# Reading a minibinder's interface with cellulose synthase

A leucine on a strand of the target offers a binder two kinds of hold: a nonpolar side chain to pack against and a backbone open to hydrogen bonding. The target is cellulose synthase from Burkholderiaceae, possibly a single domain of it, and the binder is a helical protein of 84 residues. All structures and changes in binding described here come from a computer's assessment of modelled interfaces, not from measurement.

Target sequence: MAKQKLTILAIASTSGISKKSGLPFEIRTAHCVLTQHSEAGGEQVVVGTINLPREFKDIQPGDYLAEFSFGMGYGQDQGRLVPQIVSLSAFGAAKPQPKAA

Starting binder: SKKEELRGLLHRIIRVLREQGENMSPNDWRALASILRAYAMVQGPKGARFLRELADIIDQRVAEGEIDIEELVRRMEDFLRRNQ

Predicted starting complex, target first:
Amino acid sequence: MAKQKLTILAIASTSGISKKSGLPFEIRTAHCVLTQHSEAGGEQVVVGTINLPREFKDIQPGDYLAEFSFGMGYGQDQGRLVPQIVSLSAFGAAKPQPKAA
Amino acid sequence: SKKEELRGLLHRIIRVLREQGENMSPNDWRALASILRAYAMVQGPKGARFLRELADIIDQRVAEGEIDIEELVRRMEDFLRRNQ
């Protein structure tokens, strides 16, 4: 699985209490630019969003090399395989990173 | 702070546009405009107005087939300068 350049432009968080379950929820969404190699040659970008797993709660906006796998979608994507972030490694300018644990 | 987050967002967008703007499809530009509008909803009045205006310009330039990356960068740099 090749690493791809992922620029996280902004991270938005939506939280609240589910009216059906009464339990709190939080959804964190990264607004991103992904750089891909086009089949026609050259570089191509894809601008979009991807939900951040809880493992990446400390991630700040910035430039990363990302690895993806596929998981099950939710909501309107239910029943579809969607990309999910497996790893993020900062690249470019040095950033402050908390150490794991 | 929201002001620091907005400044960071604009700097990152400027960098992406300079490095990758020529590789963006019309759908990518529309997605960027959508991001700007979503983020405007959580900004103060000056930031929200700027982000919506920038998104509108992007949509108009996409519809015309005439995206000018340096225009967009200049608008963002001007906003950053005026709103330190």
């Amino acid at each position: 699985m090749a690493k791809q350049k992922l620029t996280i432009l902004a991270i938005a968080s939506t939280s609240g209490i589910s009216k059906k379950s009464g339990l709190p929820f939080e959804i964190r969404t990264a607004h991103c630019v992904l750089t891909q190699h086009s089949e026609a040659g050259g570089e191509q970008v894809v601008v979009g969003t991807i939900n951040l797993p809880r493992e990446f709660k400390d991630i700040q906006p910035g430039d990363y090399l990302a690895e993806f796998s596929f998981g099950m979608g939710y909501g309107q994507d239910q029943g579809r395989l969607v990309p999910q972030i497996v790893s993020l490694s900062a690249f470019g300018a040095a950033k402050p990173q908390p150490k794991a644990a | 702070s929201k002001k620091e987050e907005l400044r960071g967002l604009l700097h990152r967008i400027i960098r992406v546009l300079r490095e990758q703007g020529e590789n963006m499809s019309p759908n990518d530009w529309r997605a960027l405009a959508s991001i700007l509008r979503a983020y405007a909803m959580v900004q103060g009045p000056k930031g929200a107005r700027f982000l919506r205006e920038l998104a509108d310009i992007i949509d108009q330039r996409v519809a015309e087939g005439e995206i000018d990356i340096e225009e967009l960068v200049r608008r963002m740099e001007d906003f950053l300068r005026r709103n330190q």

That leucine, target L9, belongs to a site made mostly of strands, with nonpolar V33, V45 and V47 and charged K5, E43 and D63. Each mutant is made from and compared with the reference, the best binder so far, which at first is the starting design.

## Mutant 1

What does E to W at position 19, in the binder's first helix, do?

Prediction: The ranking is essentially unchanged. Binder E19 forms a salt bridge with target K5, whereas W19 rests against target D63 and F91. The new packing may make up for the lost charge pair. The reference keeps E19.

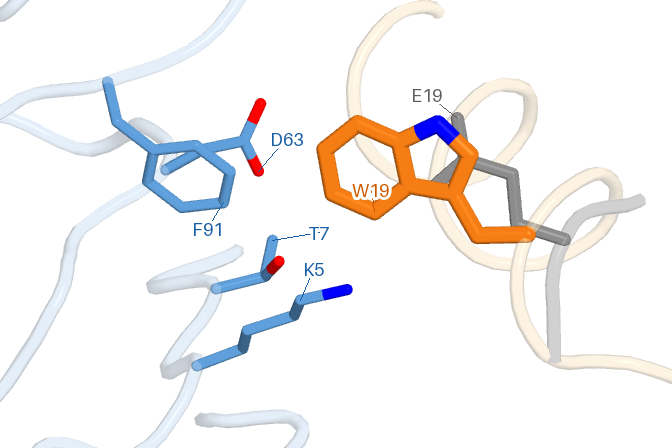
E to W at position 19, with the old side chain in gray, the new one in orange and target K5, T7, D63 and F91 in blue. Dashes in these pictures mark polar contacts in a single prediction; the text follows the consensus of the predictions, so the two can differ.

## Mutant 2

How does D to H at position 28, in the second helix, fare?

Prediction: It ranks lower. Binder D28 packs against target V45 and V47 and hydrogen bonds to the V47 backbone. H28 bonds to the V45 backbone instead and lies against V46 and V47. The larger ring apparently fits this strand less well than the short carboxylate.

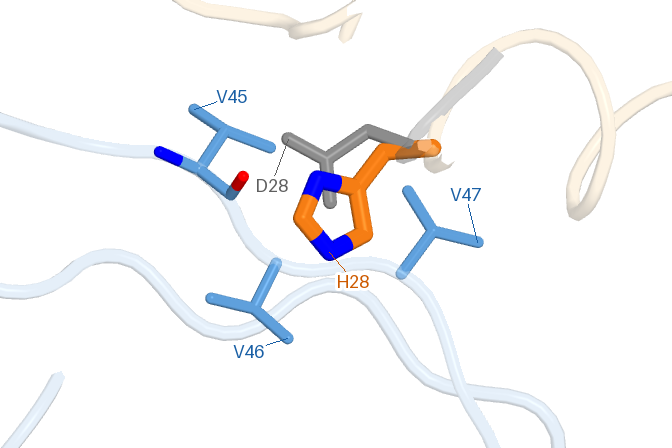
D to H at position 28, beside target V45, V46 and V47.

## Mutant 3

What follows from R to I at position 12, in the first helix?

Prediction: The predicted effect is strongly negative. Binder R12 hydrogen bonds to the backbone of target L9 and lies along L9 and P61. The mutant cannot be placed reliably on the target, so its contacts are unknown, but an isoleucine side chain cannot supply that bond.

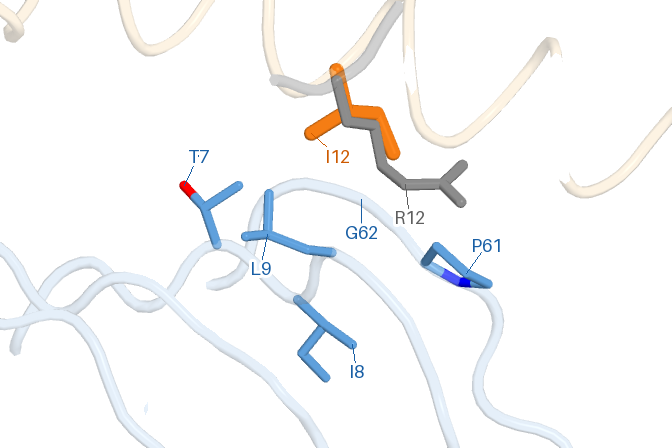
R to I at position 12, with target T7, I8, L9, P61 and G62.

## Mutant 4

What about R to K at position 12?

Prediction: This mutant ranks far lower. No dependable complex emerges, although lysine retains the positive charge. Charge alone seems insufficient: bonding to the target L9 backbone while touching P61 may require arginine's longer reach and flat, hydrogen-donating tip.

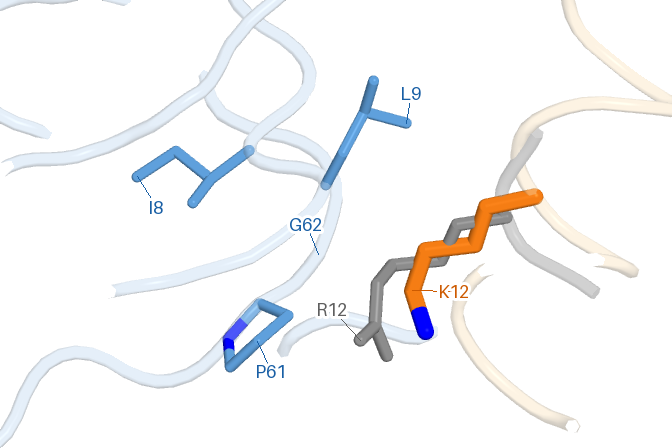
R to K at position 12, near target I8, L9, P61 and G62.

## Mutant 5

How do R to I at position 12, Q to K at position 20 and A to D at position 38 act together?

Prediction: They are predicted to weaken binding greatly, and the binder's placement is uncertain. In the reference, binder Q20 hydrogen bonds to target E43 and touches V45, while binder A38, in the second helix, has no consistent partner. I12 was very damaging alone, so little can be inferred about the other substitutions.

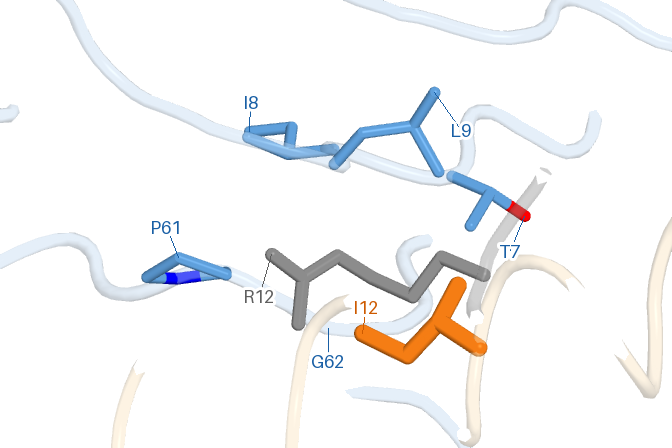
R to I at position 12, shown with target T7, I8, L9, P61 and G62.

## Mutant 6

Where does R to L at position 12 rank?

Prediction: It ranks lower. Binder L12 still packs against target L9 and P61 and adds G62, but the backbone hydrogen bond disappears. Elsewhere, target V45 gains contact with binder N23 and loses it with binder D28. Leucine costs less than isoleucine or lysine, perhaps because its shape better preserves arginine's packing.

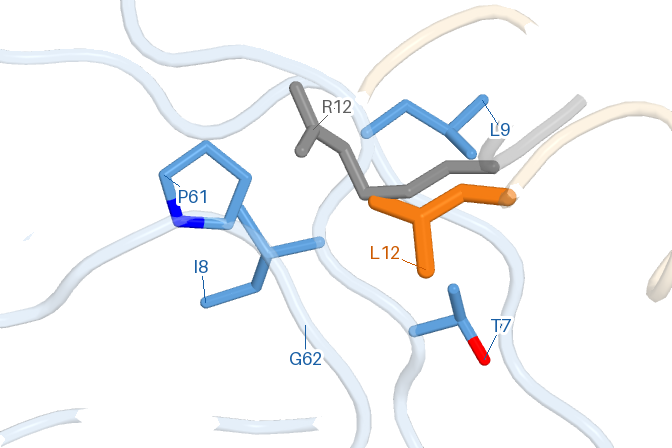
R to L at position 12, among target T7, I8, L9, P61 and G62.

## Mutant 7

What is the effect of D to L at position 28?

Prediction: Binding is predicted to weaken sharply, with no trustworthy bound arrangement. Leucine might seem suited to target V45 and V47, but its side chain cannot hydrogen bond to the V47 backbone. Together with the milder loss for histidine, this suggests that the position needs a polar group.

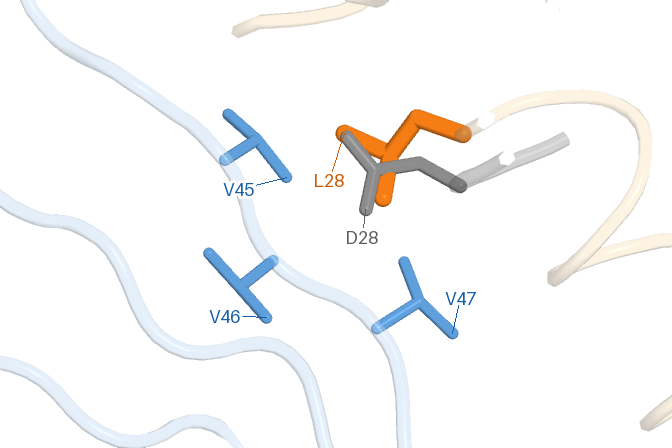
D to L at position 28, alongside target V45, V46 and V47.

## Mutant 8

What happens with R to M at position 12, E to I at position 19 and N to E at position 23?

Prediction: The combination ranks far lower. It removes the side chains that bond to target L9 and K5, and puts a negative charge where binder N23 grazed target E43. Any of these could contribute, though the modelled complex is too uncertain to say. Earlier mutants make the loss of R12 a likely cause.

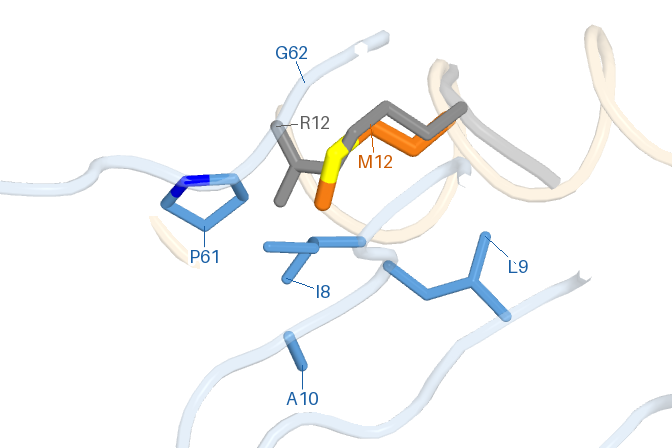
R to M at position 12, overlaid on the reference's pose, with target I8, L9, A10, P61 and G62.

## Mutant 9

How does N to L at position 23, at the end of the first helix, fare?

Prediction: The predicted effect is positive. Binder N23 only skims target E43, Q44 and V45, whereas L23 settles against E43 and V45, plausibly covering more nonpolar surface. Binder Q20 also switches its hydrogen bond from target E43 to T35. This mutant becomes the reference.

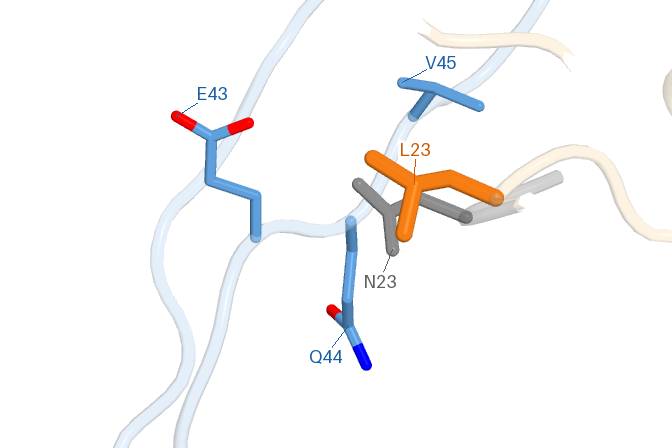
N to L at position 23, beside target E43, Q44 and V45.

## Mutant 10

What does E to D at position 53, in the third helix, do?

Prediction: The predicted effect is about neutral. Neither side chain makes lasting contact with the target, and both are negative, so shortening this one probably leaves the interface undisturbed. The reference retains E53.

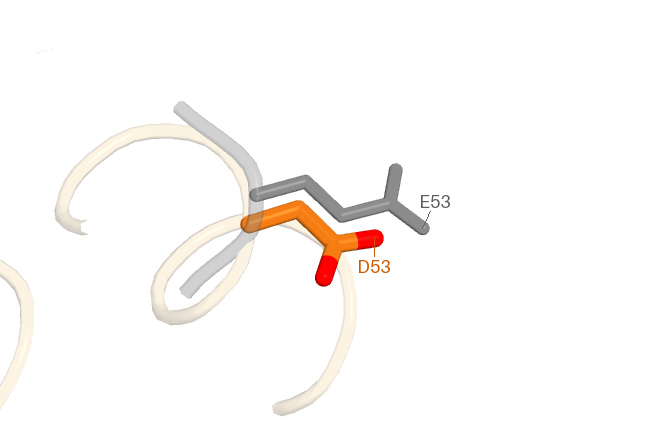
E to D at position 53, with no target residue near enough to draw.

## Mutant 11

Where does E to Q at position 19 with L to Y at position 23 rank?

Prediction: The pair ranks lower. Binder Q19 replaces the salt bridge to target K5 with a hydrogen bond, and Y23 keeps leucine's contact with target V45 but loses E43. The missing charge, the bulkier ring or both could be responsible.

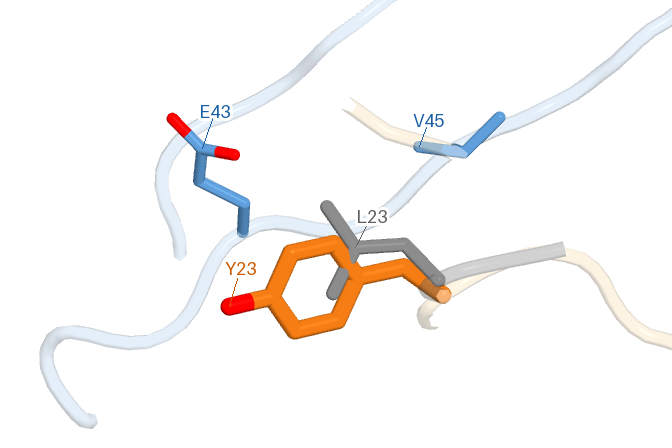
L to Y at position 23, near target E43 and V45.

## Mutant 12

What follows from L to F at position 9, in the first helix, and M to F at position 24, in the loop after it?

Prediction: The pair is predicted to strengthen binding. Binder F9 keeps the contact with target L9 and adds A10, while binder F24 extends from target V45 to V47. The broader rings may cover these nonpolar patches better, although neither is tested alone. The gain comes even though this model loses binder E19's salt bridge to target K5 and a contact between binder D28 and target V46. Both substitutions enter the reference.

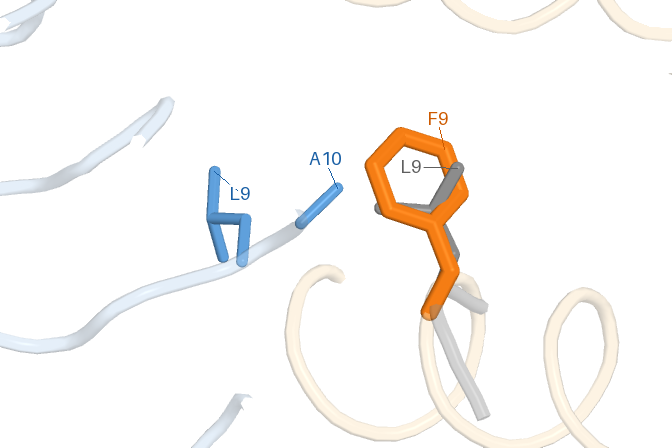
L to F at binder position 9, with target L9 and A10.

## Mutant 13

How do R to W at position 12 and A to L at position 31, in the second helix, act together?

Prediction: Their predicted effect is strongly negative. Binder W12 lies against target P61, G62 and P96, giving up arginine's packing and hydrogen bond at target L9. Binder I13 loses that leucine too. Binder L31 touches target V47 as alanine did, so the lost hold on target L9 is the likelier explanation.

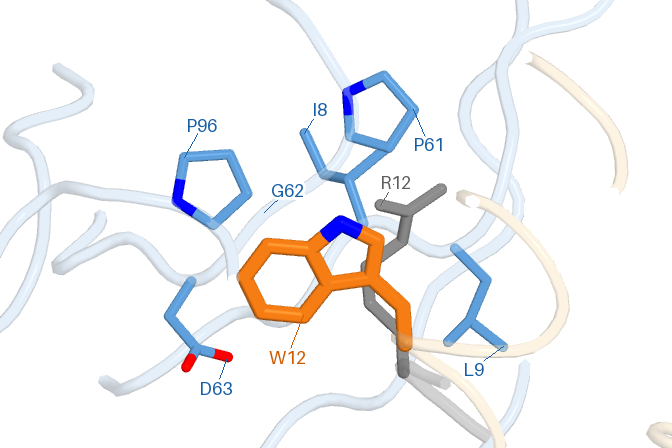
R to W at position 12, among target L9, P61, G62, D63 and P96.

## Mutant 14

What happens with E to R at position 5, I to Y at position 35 and Y to E at position 39?

Prediction: This mutant ranks higher. In the first helix, binder E5 had no steady partner, but R5 hydrogen bonds to the backbone of target I11. In the second, I35 touched only target H31, whereas Y35 also reaches L9, C32, V47, G48 and T49 and hydrogen bonds to the C32 and G48 backbones. Binder E39 retains little of Y39's contact with target A10.

Tyrosine's ring and hydroxyl seem well suited to a surface mixing nonpolar side chains with accessible backbone, but the gain belongs to the substitutions as a set. All three are carried forward.

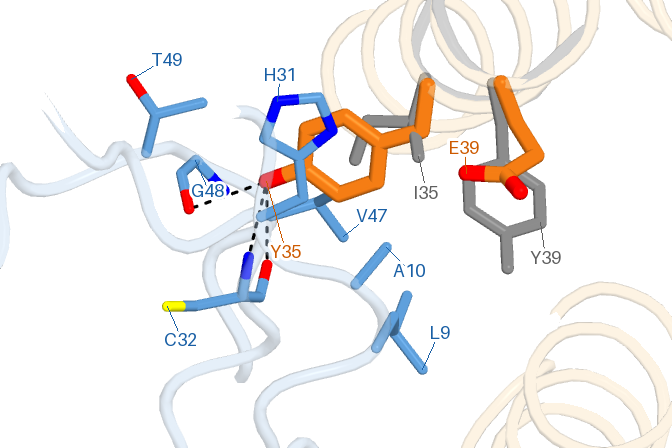
I to Y at position 35 and Y to E at position 39, with target L9, A10, H31, C32, V47, G48 and T49.

## Mutant 15

What is the effect of R to Q at position 15, L to I at position 23 and F to R at position 24?

Prediction: Binding is predicted to weaken greatly, and no reliable placement is found. Glutamine cannot reproduce binder R15's salt bridge to target D63, isoleucine changes the shape facing target E43 and V45, and arginine brings charge to where F24 covered target V45 and V47. Their separate costs are unknown.

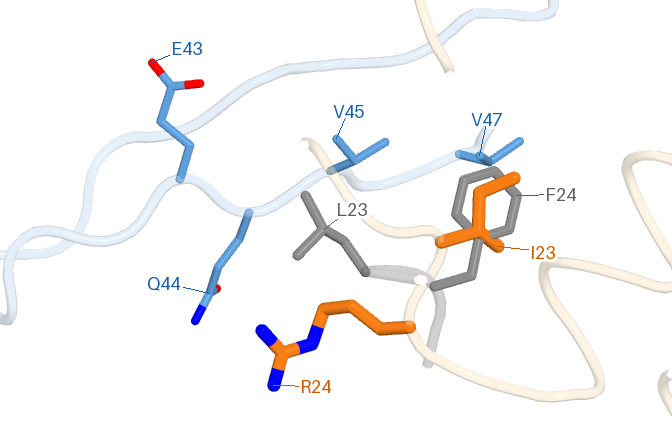
F to R at position 24 and L to I at position 23, near target E43, Q44, V45 and V47.

## Mutant 16

How does F to V at position 9 with A to G at position 31 fare?

Prediction: It ranks lower. Binder V9 hardly reaches target L9 and A10, and G31 only brushes target V47, so both smaller residues surrender packing. Binder Y35 gains target A10 but loses L9 and C32, including the C32 hydrogen bond. Glycine may also loosen the helix.

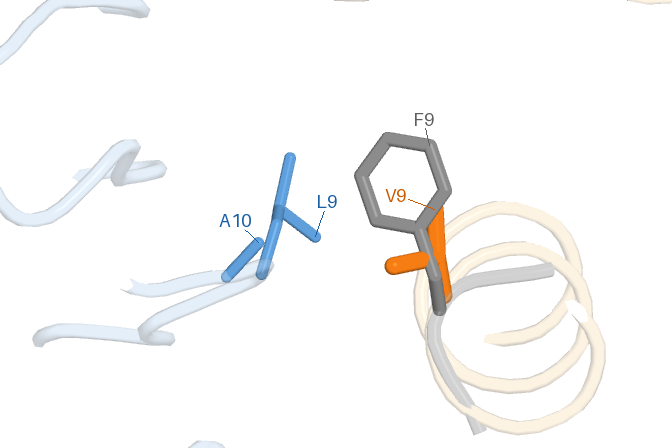
F to V at binder position 9, beside target L9 and A10.

## Mutant 17

What do F to W at position 9 and E to Q at position 19 do?

Prediction: The pair ranks far lower. Binder W9 touches target L9 and A10 as F9 did, while Q19 scarcely meets target K5, E19's salt bridge partner in the current reference. Binder Y35 loses packing against target C32 but gains a hydrogen bond to the T49 backbone. These modest changes do not readily explain so large a drop.

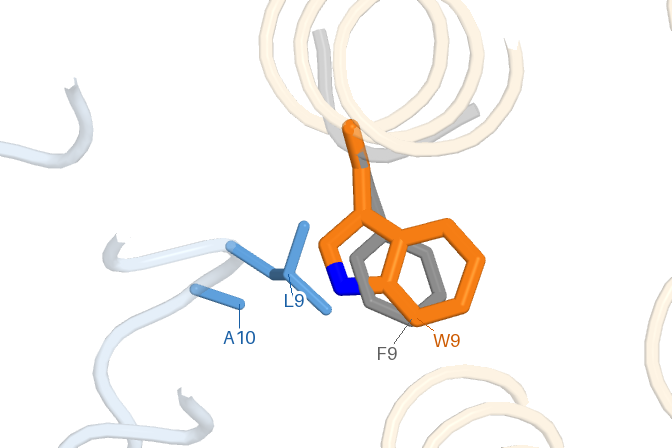
F to W at binder position 9, with target L9 and A10.

## What this target wants from a binder

The best design overall is mutant 14, which ranks far higher than the start and has a confidently predicted interface. Its substituted residues are R5, F9, L23, F24, Y35 and E39.

Final binder: SKKERLRGFLHRIIRVLREQGELFSPNDWRALASYLRAEAMVQGPKGARFLRELADIIDQRVAEGEIDIEELVRRMEDFLRRNQ

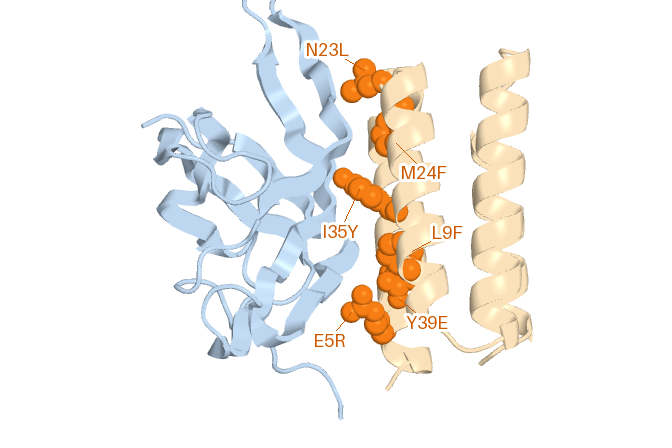
The final complex, with the target in pale blue, the binder in pale orange and side chains that differ from the start as orange spheres.

The predictions favor a binder that covers the strands' nonpolar side chains while hydrogen bonding to their backbone. Single substitutions give the clearest support: arginine at position 12 for target L9, aspartate at 28 for target V47, and leucine at 23 against target E43 and V45.

Combined substitutions favor phenylalanine at binder positions 9 and 24, and tyrosine at 35 alongside arginine at 5 and glutamate at 39. Binder I13, V16, Q20 and A31 add packing and R15 pairs with target D63, though none is tested alone. Position 19 tolerates tryptophan, and position 53, away from the interface, tolerates aspartate.

The predictions disfavor replacing binder R12, even with lysine, or exchanging D28 for histidine or leucine. More tentatively, because other substitutions accompany them, they argue against valine or tryptophan at position 9, glutamine at 15 or 19, tyrosine or isoleucine at 23, arginine at 24 and glycine at 31.